# Side-chain swaps in a minibinder against a Nocardioides endonuclease

The target is a Uma2 family endonuclease from Nocardioides.

Target sequence: METIYPTRFERRPMSRAEFDRLPEKVRAEYVDGVALMSPPARGDHNGVGLEIAIALRQAFPEAIVRYDRGVDLPTGSLRVPDVAVQVVRDDDVWSPNLPVLVVEILSRWTRAEDLYRKTDDYRLSGIAHYWIVDRTARTLTVLINAGDRWEIGLSLTDDEPTGAVAVTDLGSIELDLSALLA

Starting binder sequence: SRREAALQIQIELYLRHAGVEAFMEFLEKKAKTREGKKMTRGVLKQVLKEAEVTEDDRKLVEEVIEMIKRMLA

Here is the predicted structure of the unmutated complex.
Amino acid sequence: METIYPTRFERRPMSRAEFDRLPEKVRAEYVDGVALMSPPARGDHNGVGLEIAIALRQAFPEAIVRYDRGVDLPTGSLRVPDVAVQVVRDDDVWSPNLPVLVVEILSRWTRAEDLYRKTDDYRLSGIAHYWIVDRTARTLTVLINAGDRWEIGLSLTDDEPTGAVAVTDLGSIELDLSALLA
Amino acid sequence: SRREAALQIQIELYLRHAGVEAFMEFLEKKAKTREGKKMTRGVLKQVLKEAEVTEDDRKLVEEVIEMIKRMLA
Repeated sequence: METIYPTRFERRPMSRAEFDRLPEKVRAEYVDGVALMSPPARGDHNGVGLEIAIALRQAFPEAIVRYDRGVDLPTGSLRVPDVAVQVVRDDDVWSPNLPVLVVEILSRWTRAEDLYRKTDDYRLSGIAHYWIVDRTARTLTVLINAGDRWEIGLSLTDDEPTGAVAVTDLGSIELDLSALLA
Repeated sequence: SRREAALQIQIELYLRHAGVEAFMEFLEKKAKTREGKKMTRGVLKQVLKEAEVTEDDRKLVEEVIEMIKRMLA
């Protein structure tokens, strides 16, 4: 009997109807007829996501900041960024409203997907900012959509832990890596 | 080391997303000192070795290697 709850990152072909019937606890994205499934996030991962969501909410109080936000991308993918910043509110499971900014916090399960495959998906969708956080390496990288490529707008490390970046017309945000990863 | 891990993710992201000019400027900044140059060379070698597993990255890797040879010469 096959388990529905993965113990590692798995790729399972299935129909959209089958995907929609997965239990809500199953962490899954849907790309081109394939469910991308991962085990639950570790506690430290969830804590960093919360700190980033708080910082974004404080910097952009009129924006809609969501954690673990399902998004229906114009590329046809169903993605679940760890944090999303939107400017139109909805209560759909898979939001049709494109985030201005998405954040992915790397885990051993999703690292390759986050670094390589999602970057094109988010860029082609028109998402303005893609932030990648690595807790182990203690980095935060801001990718800014330039259309045919990303540009690196900010690259924080323990050696260079602070910086500021403009996020579209929402305004600027000052980041302190030590505070976010504390 | 944590500095090596941070440099690795930065190199991976610059290599794939930032374009050649920005990537070379980043590498030059990291390789200002003898110690920085040694670390950058070691990490970059490891990233390029791992990238050679995928055929799609081979041309980019070879182009970057040639530019780095010129930078470190």

All structures and changes in binding described here are computed, and none has been checked by experiment.

## Helix 1 and the target surface beneath it

The first mutant, Ile9His/Ala18Arg, alters binder helix 1, where Ile9 rests against target Leu115 and Thr139, and Ala18 against target Ile152. According to the prediction, it binds far worse than the starting design, which remains the incumbent. No reliable bound structure emerges. Both swaps put polar groups into largely nonpolar contacts, so either could be responsible.

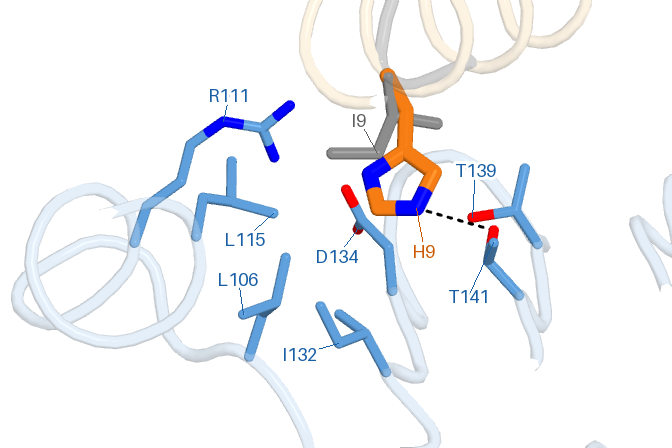
Ile9His near target Leu115 and Thr139, with the old side chain in gray, the new one in orange and target residues in blue. These views use one predicted model apiece and draw its polar contacts as dashes; the discussion ignores those that don't recur across predictions.

Leu13Ala/Tyr14Phe changes the binder leucine that meets target Leu115 and Thr141 and the tyrosine that lies against target Ile152. If these swaps are made, binding is predicted to be much weaker. The mutant's position on the target is uncertain. Alanine may leave a hydrophobic gap, while phenylalanine keeps the ring but lacks a potentially useful hydroxyl.

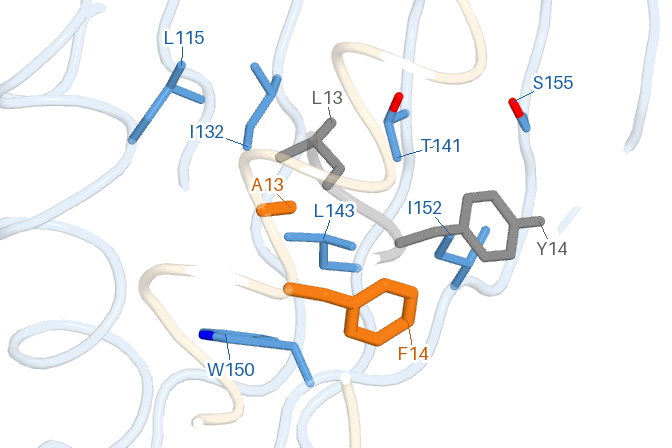
Leu13Ala/Tyr14Phe with target Leu115, Thr141, Ile152 and Ser155.

Ile9Gln/Tyr14Ala replaces the side chains covering target Leu115 and Thr139 at one site and Ile152 at the other. With both swaps present, the binder's hold is expected to loosen greatly. The new contacts cannot be assigned, but each swap removes nonpolar surface that probably helps seat the helix.

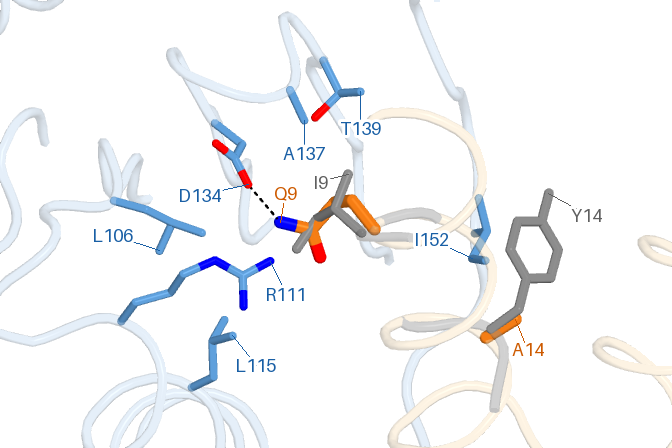
Ile9Gln/Tyr14Ala with target Leu115, Thr139 and Ile152.

In Arg3Glu/Ile9Glu, glutamates replace binder Arg3, which forms a salt bridge with target Asp159, and Ile9, the partner of target Leu115 and Thr139. The prediction has this mutant binding far worse than the incumbent, with no dependable placement. Binder Glu3 may repel target Asp159, and burying a carboxylate at position 9 is likely to be costly.

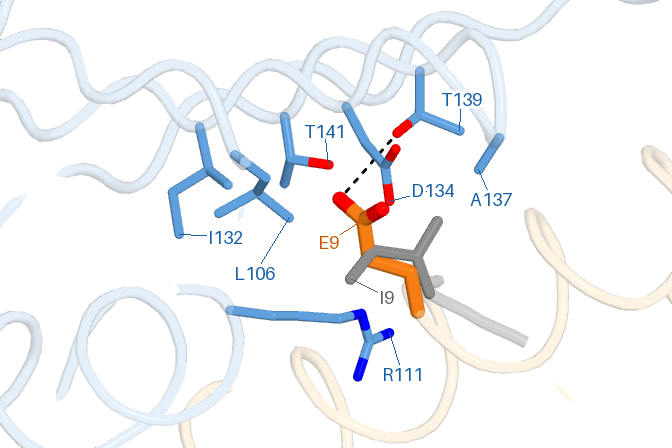
Ile9Glu with target Arg111, Ile132, Asp134 and Thr139.

Gln10Thr/Tyr14Phe alters binder Gln10, which hydrogen-bonds to target Ser155, and the tyrosine beside target Ile152. If this pair is introduced, computed binding falls sharply, and the bound arrangement is unresolved. Threonine may be too short to reach the serine. However, Tyr14Phe also appears in the second mutant, so the missing hydroxyl could matter as well.

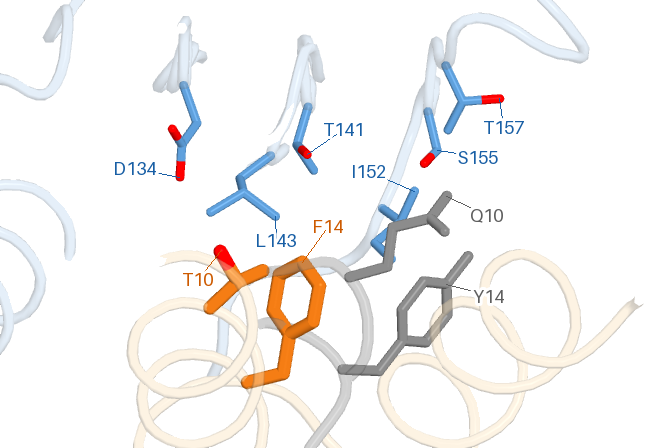
Gln10Thr/Tyr14Phe with target Ile152, Ser155 and Thr157.

Ala5Gly/Leu13Arg changes binder Ala5, which sits against target Ala137, and Leu13, which contacts target Leu115 and Thr141. With these swaps in place, the hold is predicted to become far weaker. No trustworthy complex results. Glycine tends to destabilize helices, and arginine brings charge into a mostly nonpolar site, so both are plausible causes.

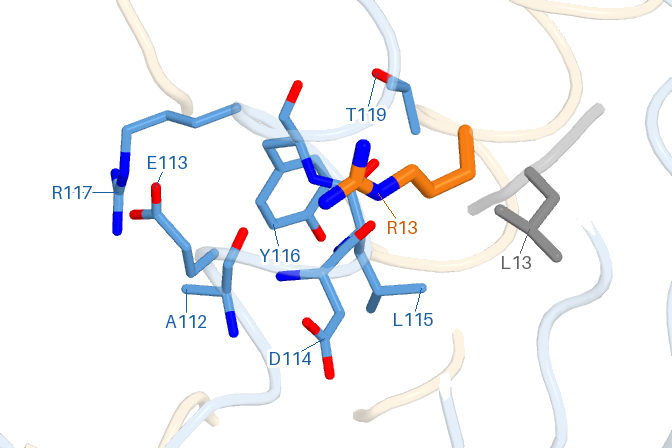
Leu13Arg, overlaid on the incumbent's bound position, with target Leu115, Tyr116 and Thr119.

## Helix 3 and the loop behind the interface

Met39Phe/Val53Pro affects binder helix 3 and a loop, at residues with no lasting target contact. According to the prediction, this mutant binds far worse than the incumbent and cannot be placed reliably. Contacts do not explain the result, although a bulky ring or a rigid proline might disturb the binder's own fold.

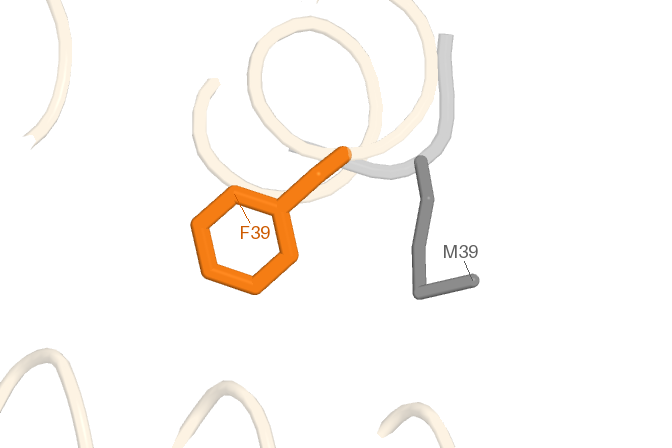
Met39Phe, overlaid on the incumbent's bound position, with no target residue near enough to draw.

## Helix 1 from its charged edge to its middle

Arg2Ser/Arg3Ile replaces binder Arg2, which lies against the like-charged target Arg138, and Arg3, which pairs with target Asp159. If both swaps are made, the binder is expected to bind much more weakly. Its new contacts are unknown. Losing positive charge near target Asp158 and Asp159 may outweigh any relief of repulsion.

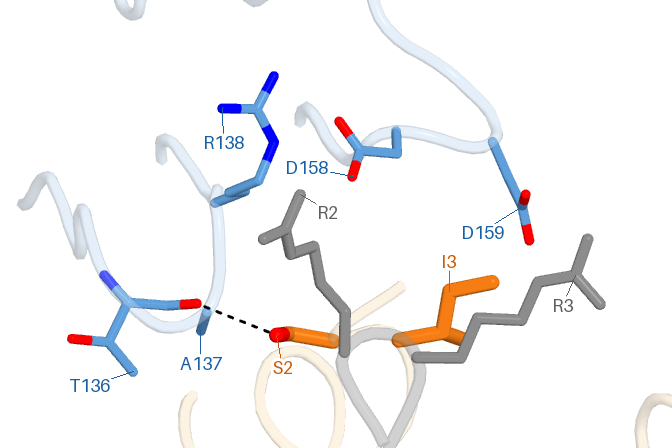
Arg2Ser/Arg3Ile with target Arg138, Asp158 and Asp159.

Ala6Gly/Leu13Arg changes binder Ala6, which only grazes target Ala137, Thr139 and Thr157, and the leucine against target Leu115 and Thr141. Provided both swaps are present, the modelled hold loosens greatly, again without a credible bound structure. The recurrence of Leu13Arg suggests that this site disfavors charge, but each time a helix glycine accompanies it and could share the blame.

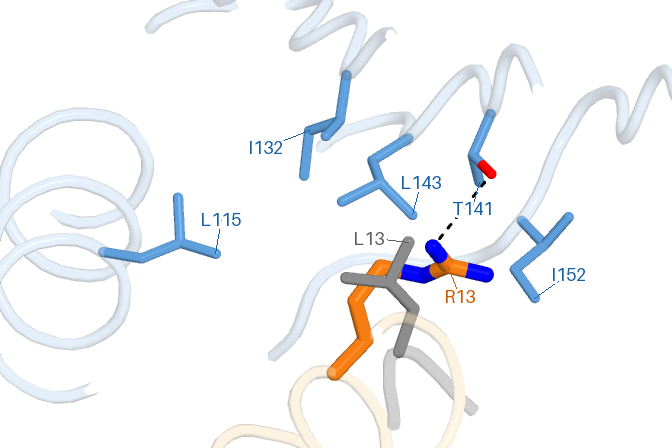
Leu13Arg with target Leu115, Ile132, Thr141 and Leu143.

Arg3Lys/Thr40Val exchanges the arginine paired with target Asp159 and a helix 3 threonine that has no regular target partner. The prediction has this mutant binding far better than the starting design, and it becomes the incumbent. Binder Lys3 only brushes Asp159, and Val40 makes no stable target contact. Elsewhere, binder Glu12 gains a hydrogen bond to target Tyr116, binder Leu13 reaches target Ile132, and the backbones of binder His17 and target Trp150 form a hydrogen bond. The salt bridge from binder Lys29 to target Glu160 disappears. Helix 1 may settle more favorably while keeping its positive charge, though neither swap can be credited alone.

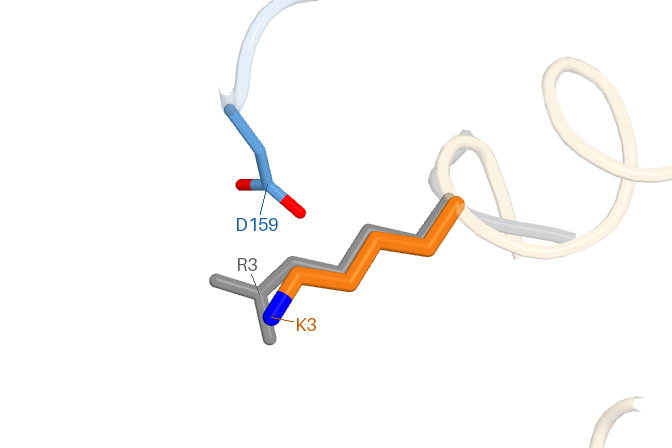
Arg3Lys with target Asp159.

## The far end of helix 1 and the supporting helices

Ala18Pro/Leu60Phe alters binder Ala18, now in light contact with target Arg149, Trp150 and Ile152, and Leu60, a helix 4 residue with no persistent target contact. If these swaps are added, predicted binding drops far below the incumbent's. The complex cannot be modelled with confidence. Proline lacks the backbone hydrogen that helical bonding requires and may distort the end of helix 1.

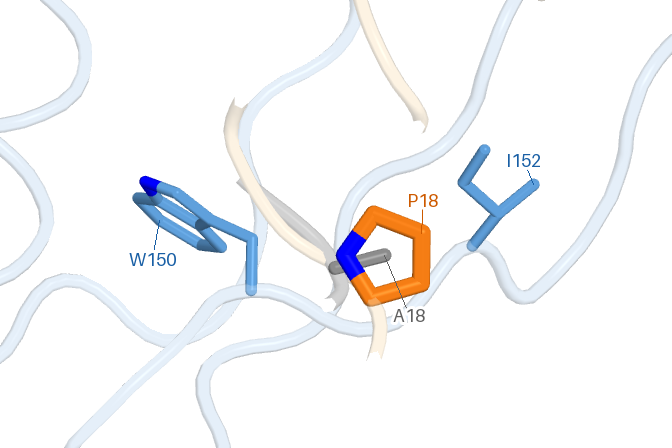
Ala18Pro with target Trp150 and Ile152.

Gln46Lys/Leu60Phe combines the same helix 4 swap with one in helix 3, and neither old residue steadily touches the target. With this pair present, the hold is predicted to tighten, and the mutant becomes the incumbent. The new side chains also lack stable target contacts, so the effect is probably indirect. Binder Gln10 now rests against target Thr157, and binder His17 against target Leu143. Target Leu115 loses its packing with binder Leu13 and its backbone hydrogen bond with His17, and binder Arg16 loses a salt bridge to target Asp120. Because Phe60 is tolerated here, proline looks the likelier problem in the previous mutant.

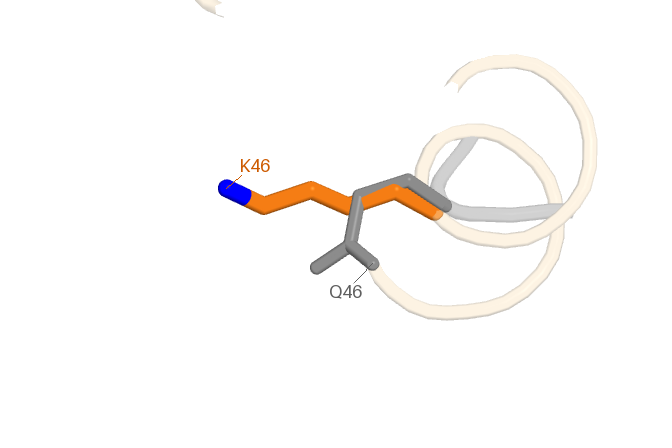
Gln46Lys, with no target residue close enough to show.

Val20Pro/Glu25Lys changes two helix 2 residues that do not consistently meet the target. According to the prediction, it binds about as well as the incumbent, which is retained. Neither new residue engages the target. Position 20 lies near the start of its helix, where proline is often accommodated, which may explain the tolerance.

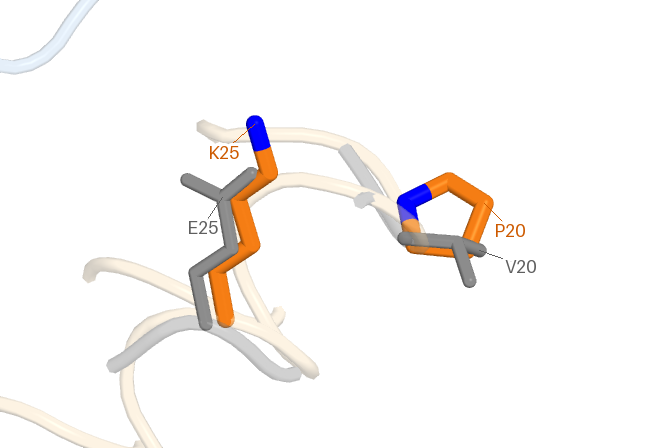
Val20Pro/Glu25Lys, with no target residue within drawing range.

Ala18Pro/Lys49Glu replaces the alanine that skims target Arg149 and Ile152 and a helix 3 lysine without a steady target partner. If these swaps are made, binding is expected to be far weaker. Binder Pro18 presses against target Ile152 and binder Arg16 regains its salt bridge to target Asp120, but binder Gln10 loses its packing with target Thr157. Proline may shift the helix, although the charge reversal could also contribute.

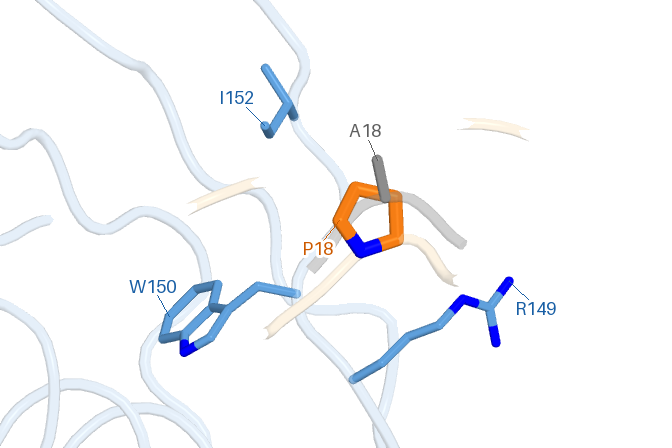
Ala18Pro with target Arg149, Trp150 and Ile152.

Ala18Pro/Met71Leu changes the same alanine and a helix 4 methionine that makes no lasting target contact. Provided both are present, the computed hold loosens greatly, and the incumbent stays. Binder Pro18 now leans on target Arg149. Packing is lost between binder Gln10 and target Thr157, and between binder His17 and target Thr119 and Leu143. Ala18Pro is never tested alone, but large predicted losses with three different partners suggest that it unsettles helix 1.

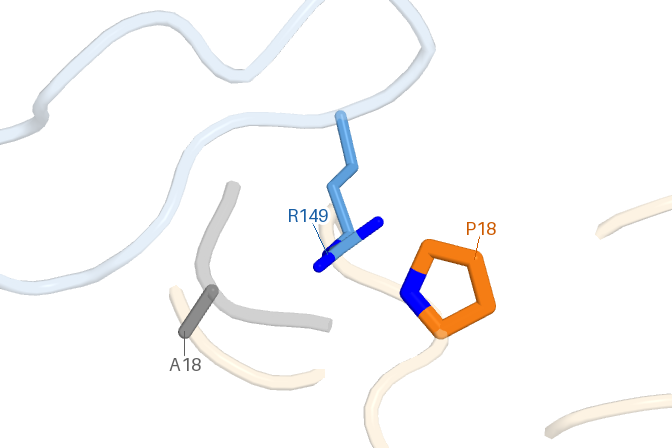
Ala18Pro with target Arg149, with the incumbent binder overlaid on the mutant's bound position.

## The interface as a whole

The best design carries Arg3Lys/Thr40Val/Gln46Lys/Leu60Phe. It is predicted to bind far better than the starting design, and its interface is modelled with confidence.

Final binder sequence: SRKEAALQIQIELYLRHAGVEAFMEFLEKKAKTREGKKMVRGVLKKVLKEAEVTEDDRKFVEEVIEMIKRMLA

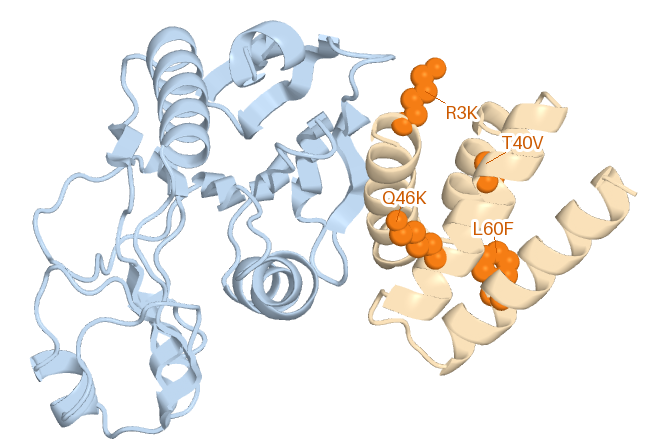
The final complex, with the target in pale blue, the binder in pale orange and side chains that differ from the start as orange spheres.

The predictions favor an intact helix 1 with a hydrophobic center. Binder Ile9 covers target Leu115 and Thr139, binder Leu13 meets target Ile132 and Thr141, and binder Tyr14 lays its ring against target Ile152 and Ser155. Small, helix-friendly alanines appear to suit positions 5, 6 and 18.

Polar side chains surround this center. Binder Gln10 hydrogen-bonds to target Ser155, binder Glu12 pairs with target Arg111, and binder His17 fits against target Thr119, Leu143 and Trp150. Binder Glu12, Arg16 and the loop residue Glu52 all engage target Tyr116, and Glu52 also pairs with target Arg117. Positive charge seems preferred near the N-terminus, where binder Arg2 pairs with target Asp158, although position 3 needs no firm salt bridge.

Since every swap comes with a partner, preferences at single positions remain inferences, and changes in the supporting helices accompany both gains and losses. Overall, the predictions favor keeping Gln10 and Tyr14 and avoiding polar or charged residues at position 9, small or charged ones at 13, loss of positive charge at 2 and 3, glycine at 5 and 6, and proline at 18.